Target, a TraR/DksA family transcriptional regulator from Pseudonocardia: MPVTTHRPPPQRPGRRPGRRPGRREPDPPQLAGLRAALQAERRFRVEQLAVPPSAAVDPDGTALAEVRAAVLDGARRALTDIDDALAAMRQGRYTRCRGCAGPIPWVLLQAIPRTRLCPACQATAVDDAR

Starting antibody Fv, numbered sequentially along each chain: VH: QVQLVQSGAEVKKPGSSVKVSCKASGYTFTSYSMHWVRQAPGQGLEWIGYIFPLIDWIEYNQKFKDKATITADESTNTAYMELSSLRSEDTAVYYCARAGEALGYWGQGTLVTVSS VL: DIQMTQSPSTLSASVGDRVTITCSASSSVRAVHWYQQKPGKAPKLLIYTTSKLYSGVPARFSGSGSGTEFTLTISSLQPDDFATYYCHQHSSVPFTFGQGTKVEVK

Here is the predicted structure of the unmutated complex.
């Protein structure tokens, strides 16, 4: 289910700090909040990857192994995106799409802090959060 | 296993409208943008617009702003594009395509023919 | 709007030839994507982000370029490669395609 039924229309790119309405970039407190969320998810994904397989939980071997492999693949992809997003924050490029270098809308960064792609290029691993 | 299956060909009269569907399977529908691209007979590709269903984000090529309406239905994993006030020059094959850094998955195309 | 102009519009070639198609943008773009299309079929992605080979695409395809000038190269043309090729920019709306380059049998 979508989280919201409305969105801002496309707007002009944001100007320097202190500019008029139409701000398109997170301010320092917002950015710090996103960084903390990314760091928390990073810890979760690292823990997810560190859990050894359990022989007692896999009596058939095949179906449970496939589910576990899918979960680990999702964790690896998420961790890759998280690390890239944190690096992008350090380099001042967090709001720029990896695919086209265009802006990533603030509403998308709020919904999926680890996204490295604008809506036009790709959604994110949000499908793995199910 | 990603599949995009589009609705069948349509023959329409000028002034009418048509709604093309694109049913997605094999992936989480809301997590990827869906683009629409057209190709008139013997011509090249022309980008129309896209929807990103997760946040209901839509962008149009200005040329098609008053012609096309892009929507999505998450309950059926289906994207739609409605074309209004059809004219003969709207005759084309219309494609849906899913993004993934570029447009990696395409529907089979829907021919819309507008004839008087 | 960023206009994408491909050269040549039509190219006659033989199996084994090295084929180069150019794509020129009216203003700087960050990257170009390349698609192959055969008659009656949907386009297929070959190269994304200028030079990255899409999954399942043969290594004879390569891409390069930056700024306003980009190329698609087929190092040794195969019978399956006779098709129309499109470049595509994703840097600013509208995301325009080149007009296409038809590669046909000499």
């Amino acid at each position: 289910m979508p989280v919201t039924t409305h969105r801002p229309p496309p707007q002009r790119p944001g100007r320097r700090p202190g500019r008029r309405p139409g701000r398109r970039e997170p301010d320092p407190p917002q950015l710090a909040g996103l960084r903390a969320a990314l760091q928390a998810e990073r810890r979760f994904r690292v823990e997810q990857l560190a859990v050894p397989p359990s022989a007692a939980v896999d009596p058939d071997g095949t179906a449970l192994a496939e589910v576990r492999a899918a979960v680990l693949d999702g964790a690896r992809r998420a961790l890759t995106d998280i690390d890239d997003a944190l690096a992008a924050m350090r380099q001042g490029r967090y709001t720029r799409c990896r695919g086209c270098a265009g802006p990533i809308p603030w509403v998308l960064l709020q919904a999926i802090p680890r996204t490295r792609l604008c809506p036009a290029c790709q959604a994110t691993a949000v499908d793995d959060a199910r | 296993q990603v599949q995009l299956v589009q609705s069948g060909a349509e023959v329409k009269k000028p002034g009418s409208s048509v709604k093309v569907s694109c049913k997605a399977s094999g992936y989480t529908f809301t997590s990827y943008s869906m683009h629409w691209v057209r190709q008139a007979p013997g011509q090249g590709l022309e980008w129309i617009g896209y929807i990103f269903p997760l946040i209901d984000w839509i962008e149009y090529n200005q040329k098609f702003k008053d012609k096309a309406t892009i929507t999505a239905d998450e309950s059926t994993n289906t994207a739609y594009m409605e074309l209004s006030s059809l004219r003969s020059e709207d005759t084309a094959v219309y494609y849906c395509a899913r993004a993934g850094e570029a447009l990696g998955y395409w529907g089979q195309g829907t021919l819309v023919t507008v004839s008087s | 709007d960023i206009q994408m102009t491909q050269s040549p519009s039509t190219l006659s070639a033989s199996v084994g030839d090295r084929v180069t198609i150019t794509c020129s943008a009216s203003s700087s773009v960050r990257a170009v994507h390349w698609y192959q299309q055969k008659p009656g079929k949907a386009p297929k992605l070959l190269i994304y982000t200028t030079s990255k080979l899409y999954s399942g695409v043969p290594a004879r395809f390569s891409g390069s370029g930056s700024g306003t000038e980009f190329t698609l190269t087929i190092s040794s043309l195969q019978p399956d490669d006779f098709a129309t090729y499109y470049c595509h920019q994703h840097s600013s709306v509208p995301f325009t395609f080149g007009q296409g380059t038809k590669v046909e049998v000499k």

The starting site centred on target Pro119 and Ala120, whose backbones were hydrogen-bonded by VH Ser33 and His35. CDR-H2 covered an adjoining hydrophobic patch of Pro105, Val107, Leu108 and Ile112, while VL Arg30 rested on Cys100. Below, binder residues are marked VH or VL, and unmarked residues are the target's. No binder was made or assayed; all structures and binding effects were computed.

The first step put histidine in place of VH Phe52, which packed on Leu108 and Pro119, and lysine in place of VH Glu59, which had no steady contact. Binding was predicted to be looser than for the baseline, the best design so far. No reliable pose emerged, but polar histidine may have suited the hydrophobic patch poorly.

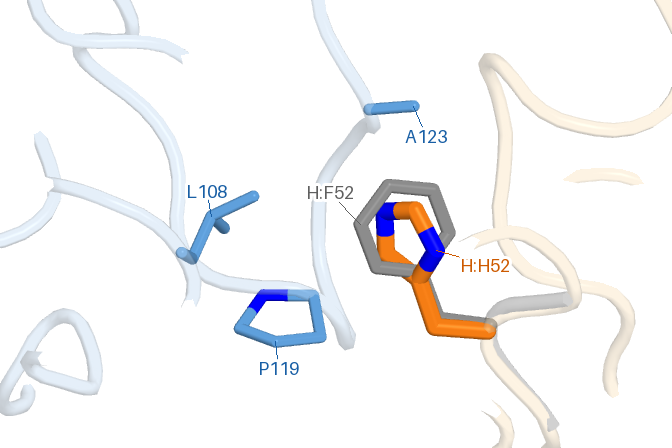
Histidine (orange) in place of VH Phe52 (gray), overlaid on the earlier pose near target Leu108, Pro119 and Ala123 (blue). In every panel, a dashed line is a polar contact in that particular model; the text follows the consensus of the predictions, so the two can differ.

Next came tyrosine in place of VH Leu54, which lay against Ile112, and arginine in place of VH Gly100, which grazed Gln122. Predicted binding went down. The pose was uncertain, and either larger side chain could have crowded the interface.

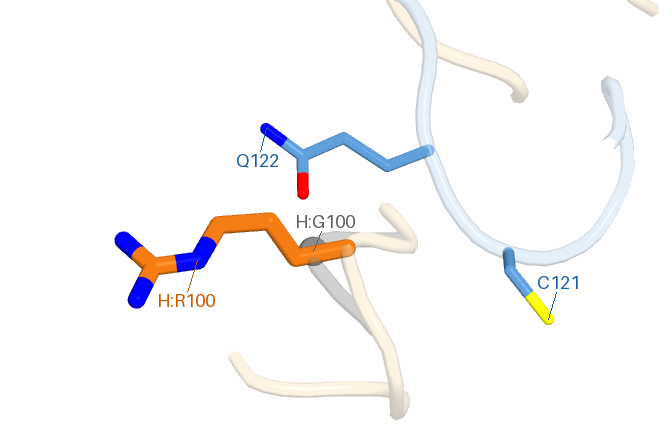
Arginine in place of VH Gly100, overlaid on the earlier pose near Cys121 and Gln122.

The third step tried leucine in place of VH Ser31, which brushed Ala123, Thr124 and Val126, and tryptophan in place of VH Phe52, over Leu108 and Pro119. The model indicated impaired binding and gave no dependable pose. Phenylalanine may have fitted better than either alternative ring, although neither was tried alone.

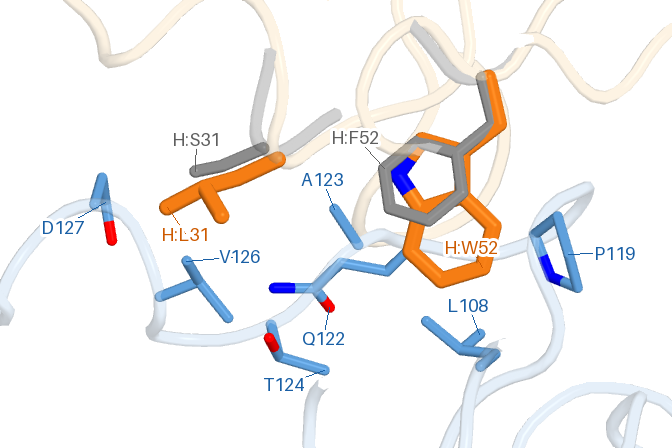
Tryptophan and leucine in place of VH Phe52 and Ser31, overlaid on the earlier pose near Leu108, Pro119 and Ala123.

Histidine then went in place of VH Tyr50, which covered Pro119 and Ala120, with aspartate in place of VL Ser91, lightly touching Cys100. The predicted grip loosened, and the pose was unresolved. Reduced aromatic cover or a partly buried charge could have been responsible.

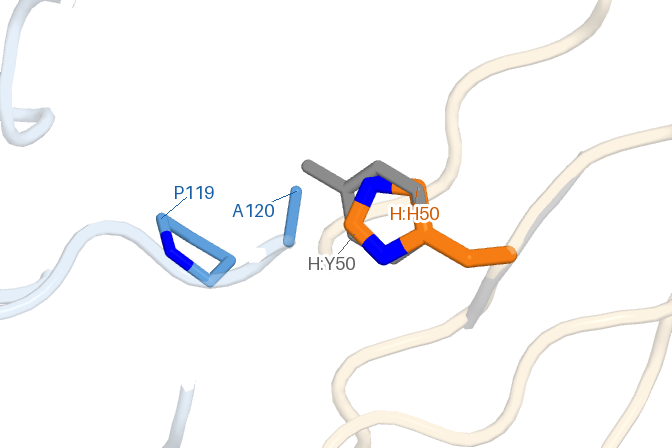
Histidine in place of VH Tyr50, overlaid on the earlier pose near Pro119 and Ala120.

The fifth step placed serine at both VH Thr28, which had no steady contact, and VH Tyr32, which skimmed Gln122 and Ala123. The variant was predicted to bind more tightly and became the baseline. In a shifted pose, VH Ser32 hydrogen-bonded to the Thr124 backbone, VH Arg98 bonded to Thr124 and formed a salt bridge with Asp127, and VL Arg30 left Cys100. Removing the ring perhaps let this target segment approach.

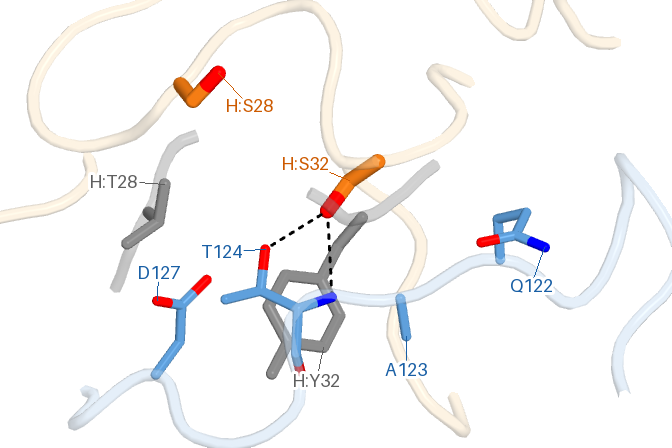
Serines in place of VH Tyr32 and Thr28, near Gln122, Ala123, Thr124 and Asp127.

Isoleucine in place of VH Ser31, beside Ala123 and Thr124, was paired with alanine in place of VH Trp57, which spanned Arg23, Pro105, Val107 and Pro119. Predicted binding fell sharply. No trustworthy pose remained, plausibly because alanine could not replace the broad indole surface.

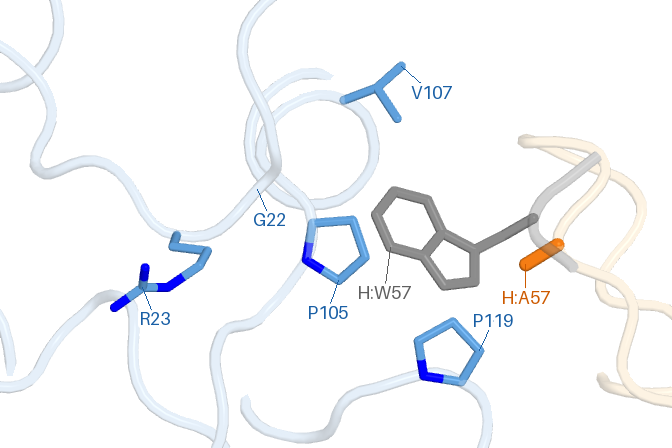
Alanine in place of VH Trp57, near Arg23, Pro105, Val107 and Pro119.

The seventh step introduced arginine in place of VL Tyr48, a framework residue without steady contact, and glutamine in place of VL His90, which grazed Cys100, Ala120 and Cys121. Modelled binding improved, and both were kept. The pose shifted and VH Arg98 bonded to the Thr124 backbone, but neither mutated position gained contacts, leaving the benefit largely unexplained.

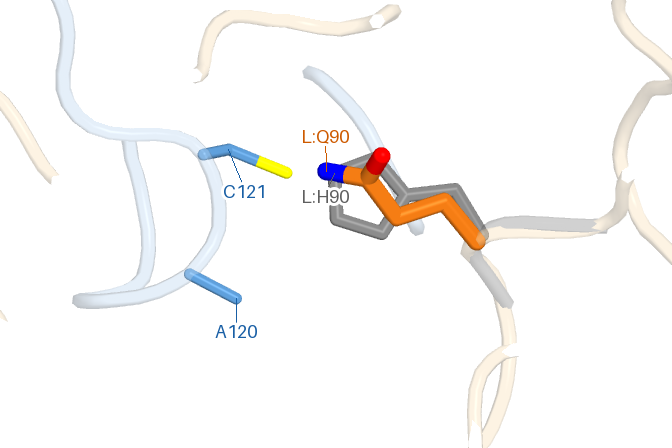
Glutamine in place of VL His90, near Ala120 and Cys121, with the old binder overlaid on the new pose.

Leucine in place of VH Glu101, which rested on Gly99, came with phenylalanine in place of VL Arg30, now against Cys100 and Ala101. The computed grip tightened, giving a new baseline. VH Leu101 stayed on Gly99, while VL Phe30 covered Gly99, Cys100 and Ala101. VL Arg48 gained a bond to the Arg130 backbone, and VH Arg98 lost its bond to the Thr124 backbone. This loop of small residues probably suited nonpolar cover better than charge.

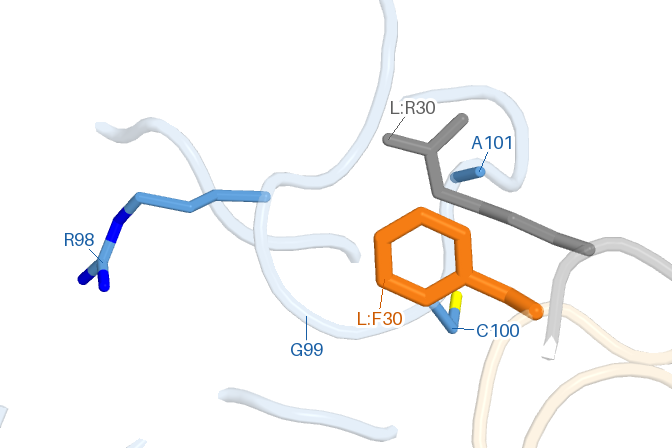
Phenylalanine in place of VL Arg30, near target Arg98, Gly99, Cys100 and Ala101.

The ninth step tried arginine in place of VH Leu54, on Ile112, and valine in place of VH Leu101, on Gly99. Predicted binding was about on par with the baseline, which was retained. Both contacts persisted in a shifted pose, and VH Phe52 traded Pro119 for Ile112. Arginine's aliphatic stem presumably stood in for leucine, and valine preserved the nonpolar contact.

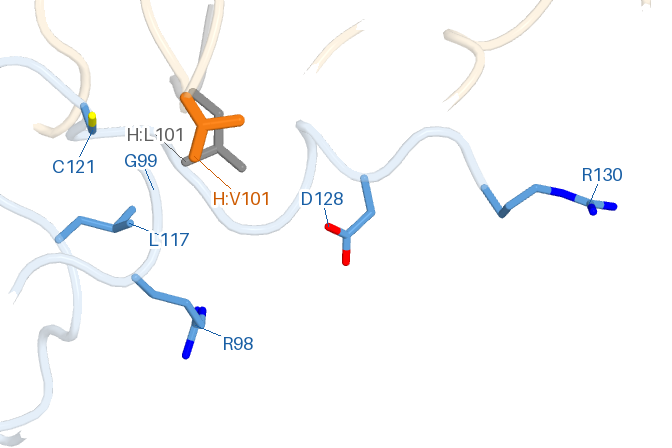
Valine in place of VH Leu101, near Gly99, Leu117, Asp128 and Arg130.

Phenylalanine went in place of VH Arg98, the salt-bridge partner of Asp127, and isoleucine in place of VH Gly100, which skirted Ala120 through Ala123. Binding was predicted to go down. Both newcomers packed on Ala123, and the pose moved. Despite new VH backbone contacts, losing the salt bridge and the bonds from VL Arg48 to Arg130 and VL Gln90 to Ala120 apparently cost more.

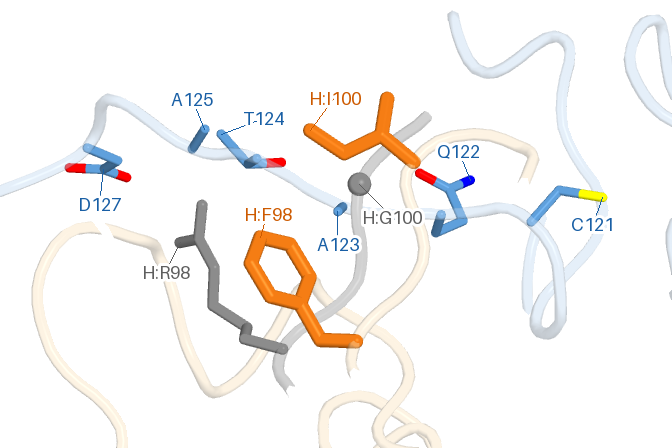
Isoleucine and phenylalanine in place of VH Gly100 and Arg98, near Gln122, Ala123 and Asp127.

The eleventh step put aspartate in place of VH Ser33, bonded to the backbones of Pro119 and Gln122, and valine in place of VH Ile55, on Leu108. The model showed severely impaired binding, without a credible pose. A carboxylate could not have donated serine's hydrogen bond, and valine may have fallen short of Leu108.

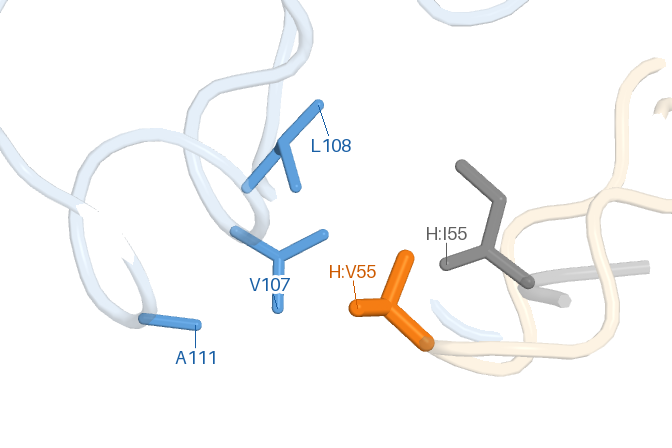
Valine in place of VH Ile55, near Val107, Leu108 and Ala111.

Asparagine in place of VL Ala31 accompanied glutamine in place of VL Val93; neither original residue had steady contacts. The predicted grip tightened, and both were carried forward. VL Asn31 bonded to the Gly99 backbone, while VL Gln93 remained free. VL Arg48 engaged Asp127 through packing, a backbone bond and a salt bridge. These gains seemingly outweighed the lost contacts of VH Ser32 with Thr124 and VH Phe52 with Pro119.

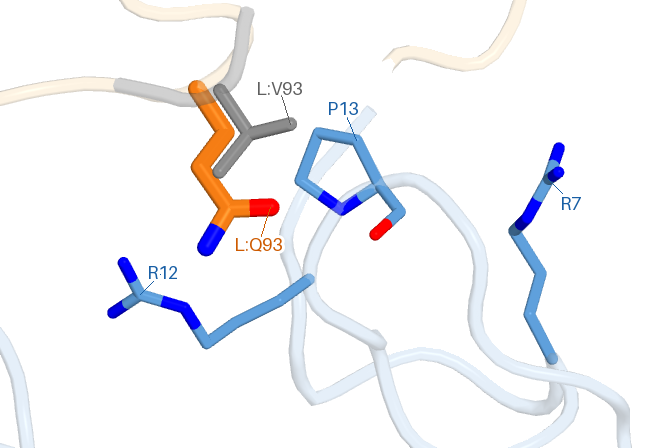
Glutamine in place of VL Val93, with target Arg7, Arg12 and Pro13.

The thirteenth step tried serine in place of VL Phe30, which covered Gly99 through Ala101, and valine back in place of the noncontacting VL Gln93. Binding was predicted to be far looser. VL Ser30 touched only Cys100, bonding to its backbone, and the shifted pose separated VL Arg48 from Asp127. Recovered VH contacts apparently could not offset this and the missing ring.

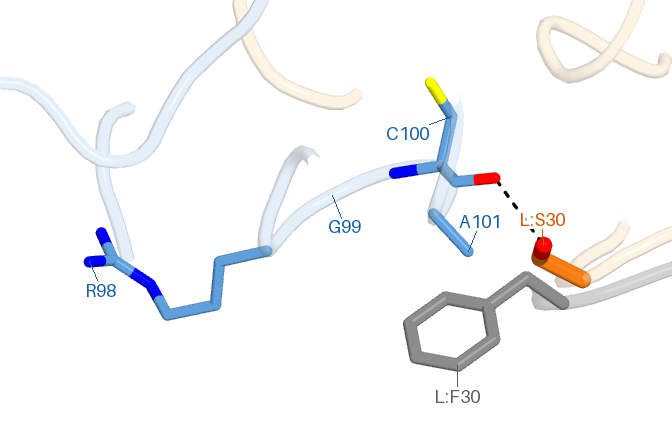
Serine in place of VL Phe30, near Gly99, Cys100 and Ala101.

Glycine in place of VH Leu54, on Ile112, was combined with tyrosine in place of VL Phe30, on the Gly99 loop. Predicted binding dropped steeply, and the pose was indeterminate. Glycine offered no side chain for Ile112, so the added hydroxyl could not be judged separately.

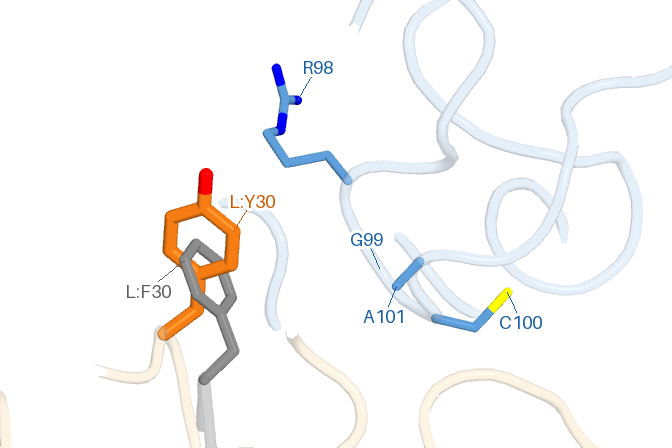
Tyrosine in place of VL Phe30, near Gly99, Cys100 and Ala101.

The fifteenth step restored tyrosine in place of VH Ser32, which brushed Gln122 through Thr124, and put histidine in place of VH Leu101, which now packed on Gly99, Ala129 and Arg130 and shared a backbone bond with Asp128. Modelled binding was greatly impaired. VH Tyr32 bonded to Thr124 and Asp127, VH His101 bonded to Asp128, and VH Glu59 paired with Arg23. However, the pose shifted and VL Arg48 lost Asp127, suggesting that the new bonds displaced a better arrangement.

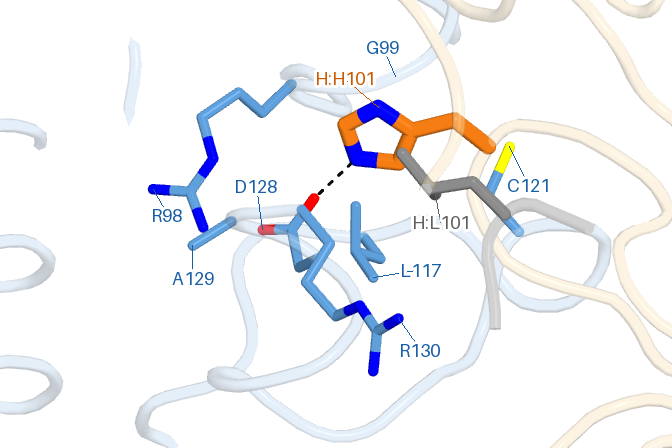
Histidine in place of VH Leu101, near Gly99, Leu117, Asp128 and Arg130.

Leucine then went in place of VH Ile55, on Leu108, and serine in place of VH Leu101, between Gly99 and the target's C-terminus. The computed grip loosened markedly. VH Leu55 still met Leu108, but VH Ser101 retained only Gly99. In the altered pose, VL Arg48 replaced VH Arg98 as the partner of Asp128, VH Trp57 left Arg23, and VL Phe30 left Gly99. Serine was perhaps too small and polar to hold the terminus.

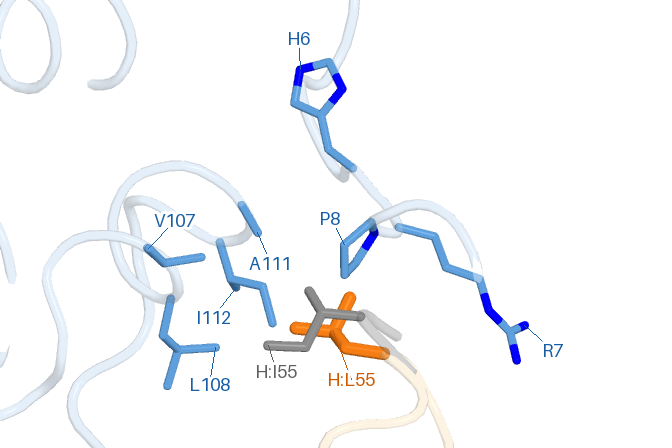
Leucine in place of VH Ile55, near Val107, Leu108, Ala111 and Ile112.

The seventeenth step put threonine in place of VH Ser33, bonded to Pro119 and Gln122, and aspartate in place of VH Leu101, against Gly99 and the C-terminus. The variant was predicted to bind far more loosely and had no settled pose. Threonine's methyl may have crowded the backbone, or nearby Asp127 and Asp128 may have repelled the aspartate.

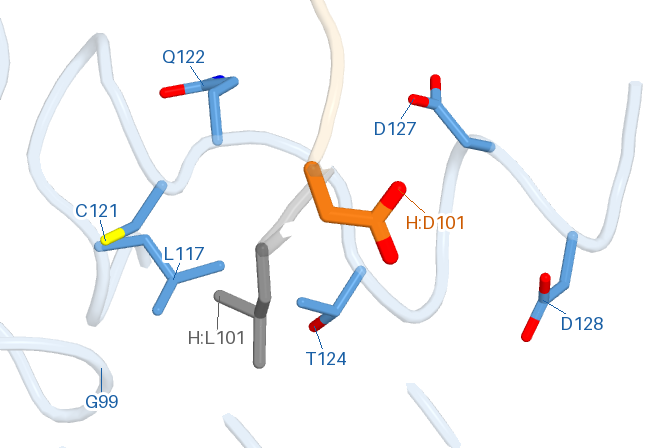
Aspartate in place of VH Leu101, near Gly99, Leu117, Asp127 and Asp128.

The best design came from the twelfth step and carried VH Ser28, Ser32 and Leu101 with VL Phe30, Asn31, Arg48, Gln90 and Gln93. It had a confident modelled interface and was predicted to bind far better than the start.

Final sequence: VH: QVQLVQSGAEVKKPGSSVKVSCKASGYSFTSSSMHWVRQAPGQGLEWIGYIFPLIDWIEYNQKFKDKATITADESTNTAYMELSSLRSEDTAVYYCARAGLALGYWGQGTLVTVSS VL: DIQMTQSPSTLSASVGDRVTITCSASSSVFNVHWYQQKPGKAPKLLIRTTSKLYSGVPARFSGSGSGTEFTLTISSLQPDDFATYYCHQQSSQPFTFGQGTKVEVK

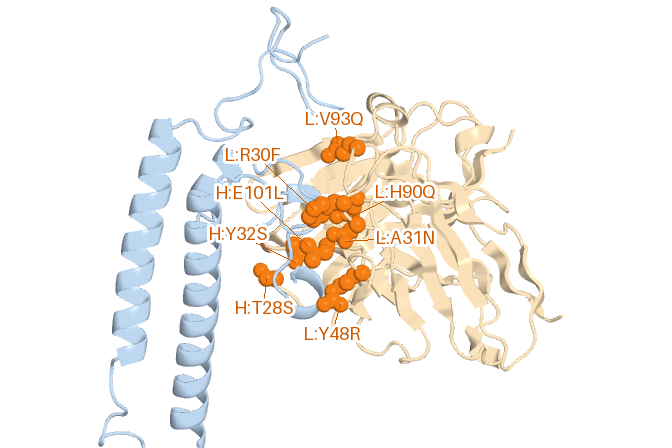
The final complex, with the target pale blue, the binder pale orange and the mutated side chains as orange spheres.

Although every step paired mutations, leaving individual effects inferred, the predictions favored a consistent interface. At its centre, VH Ser33, His35 and Tyr50 and VL Gln90 supplied hydrogen bonds to the Pro119 and Ala120 backbones, with VL Phe95 packing alongside. The hydrophobic patch called for VH Phe52, Ile55 and Trp57, plus an aliphatic stretch at VH 54. The Gly99 loop suited VL Phe30 for cover and VL Asn31 for a backbone bond. The acidic Asp127 and Asp128 suited VL Arg48 and VH Arg98, supported by VL Tyr54 and Ser55, with a nonpolar residue at VH 101 nearby.

The predictions disfavored bulk at VH 31, 32 and 100, replacement of VH Ser33, polar or charged residues at VH 101, and loss of the interface's aromatic rings. Extra contacts did not help when they came at the expense of the salt bridges to the acidic C-terminus.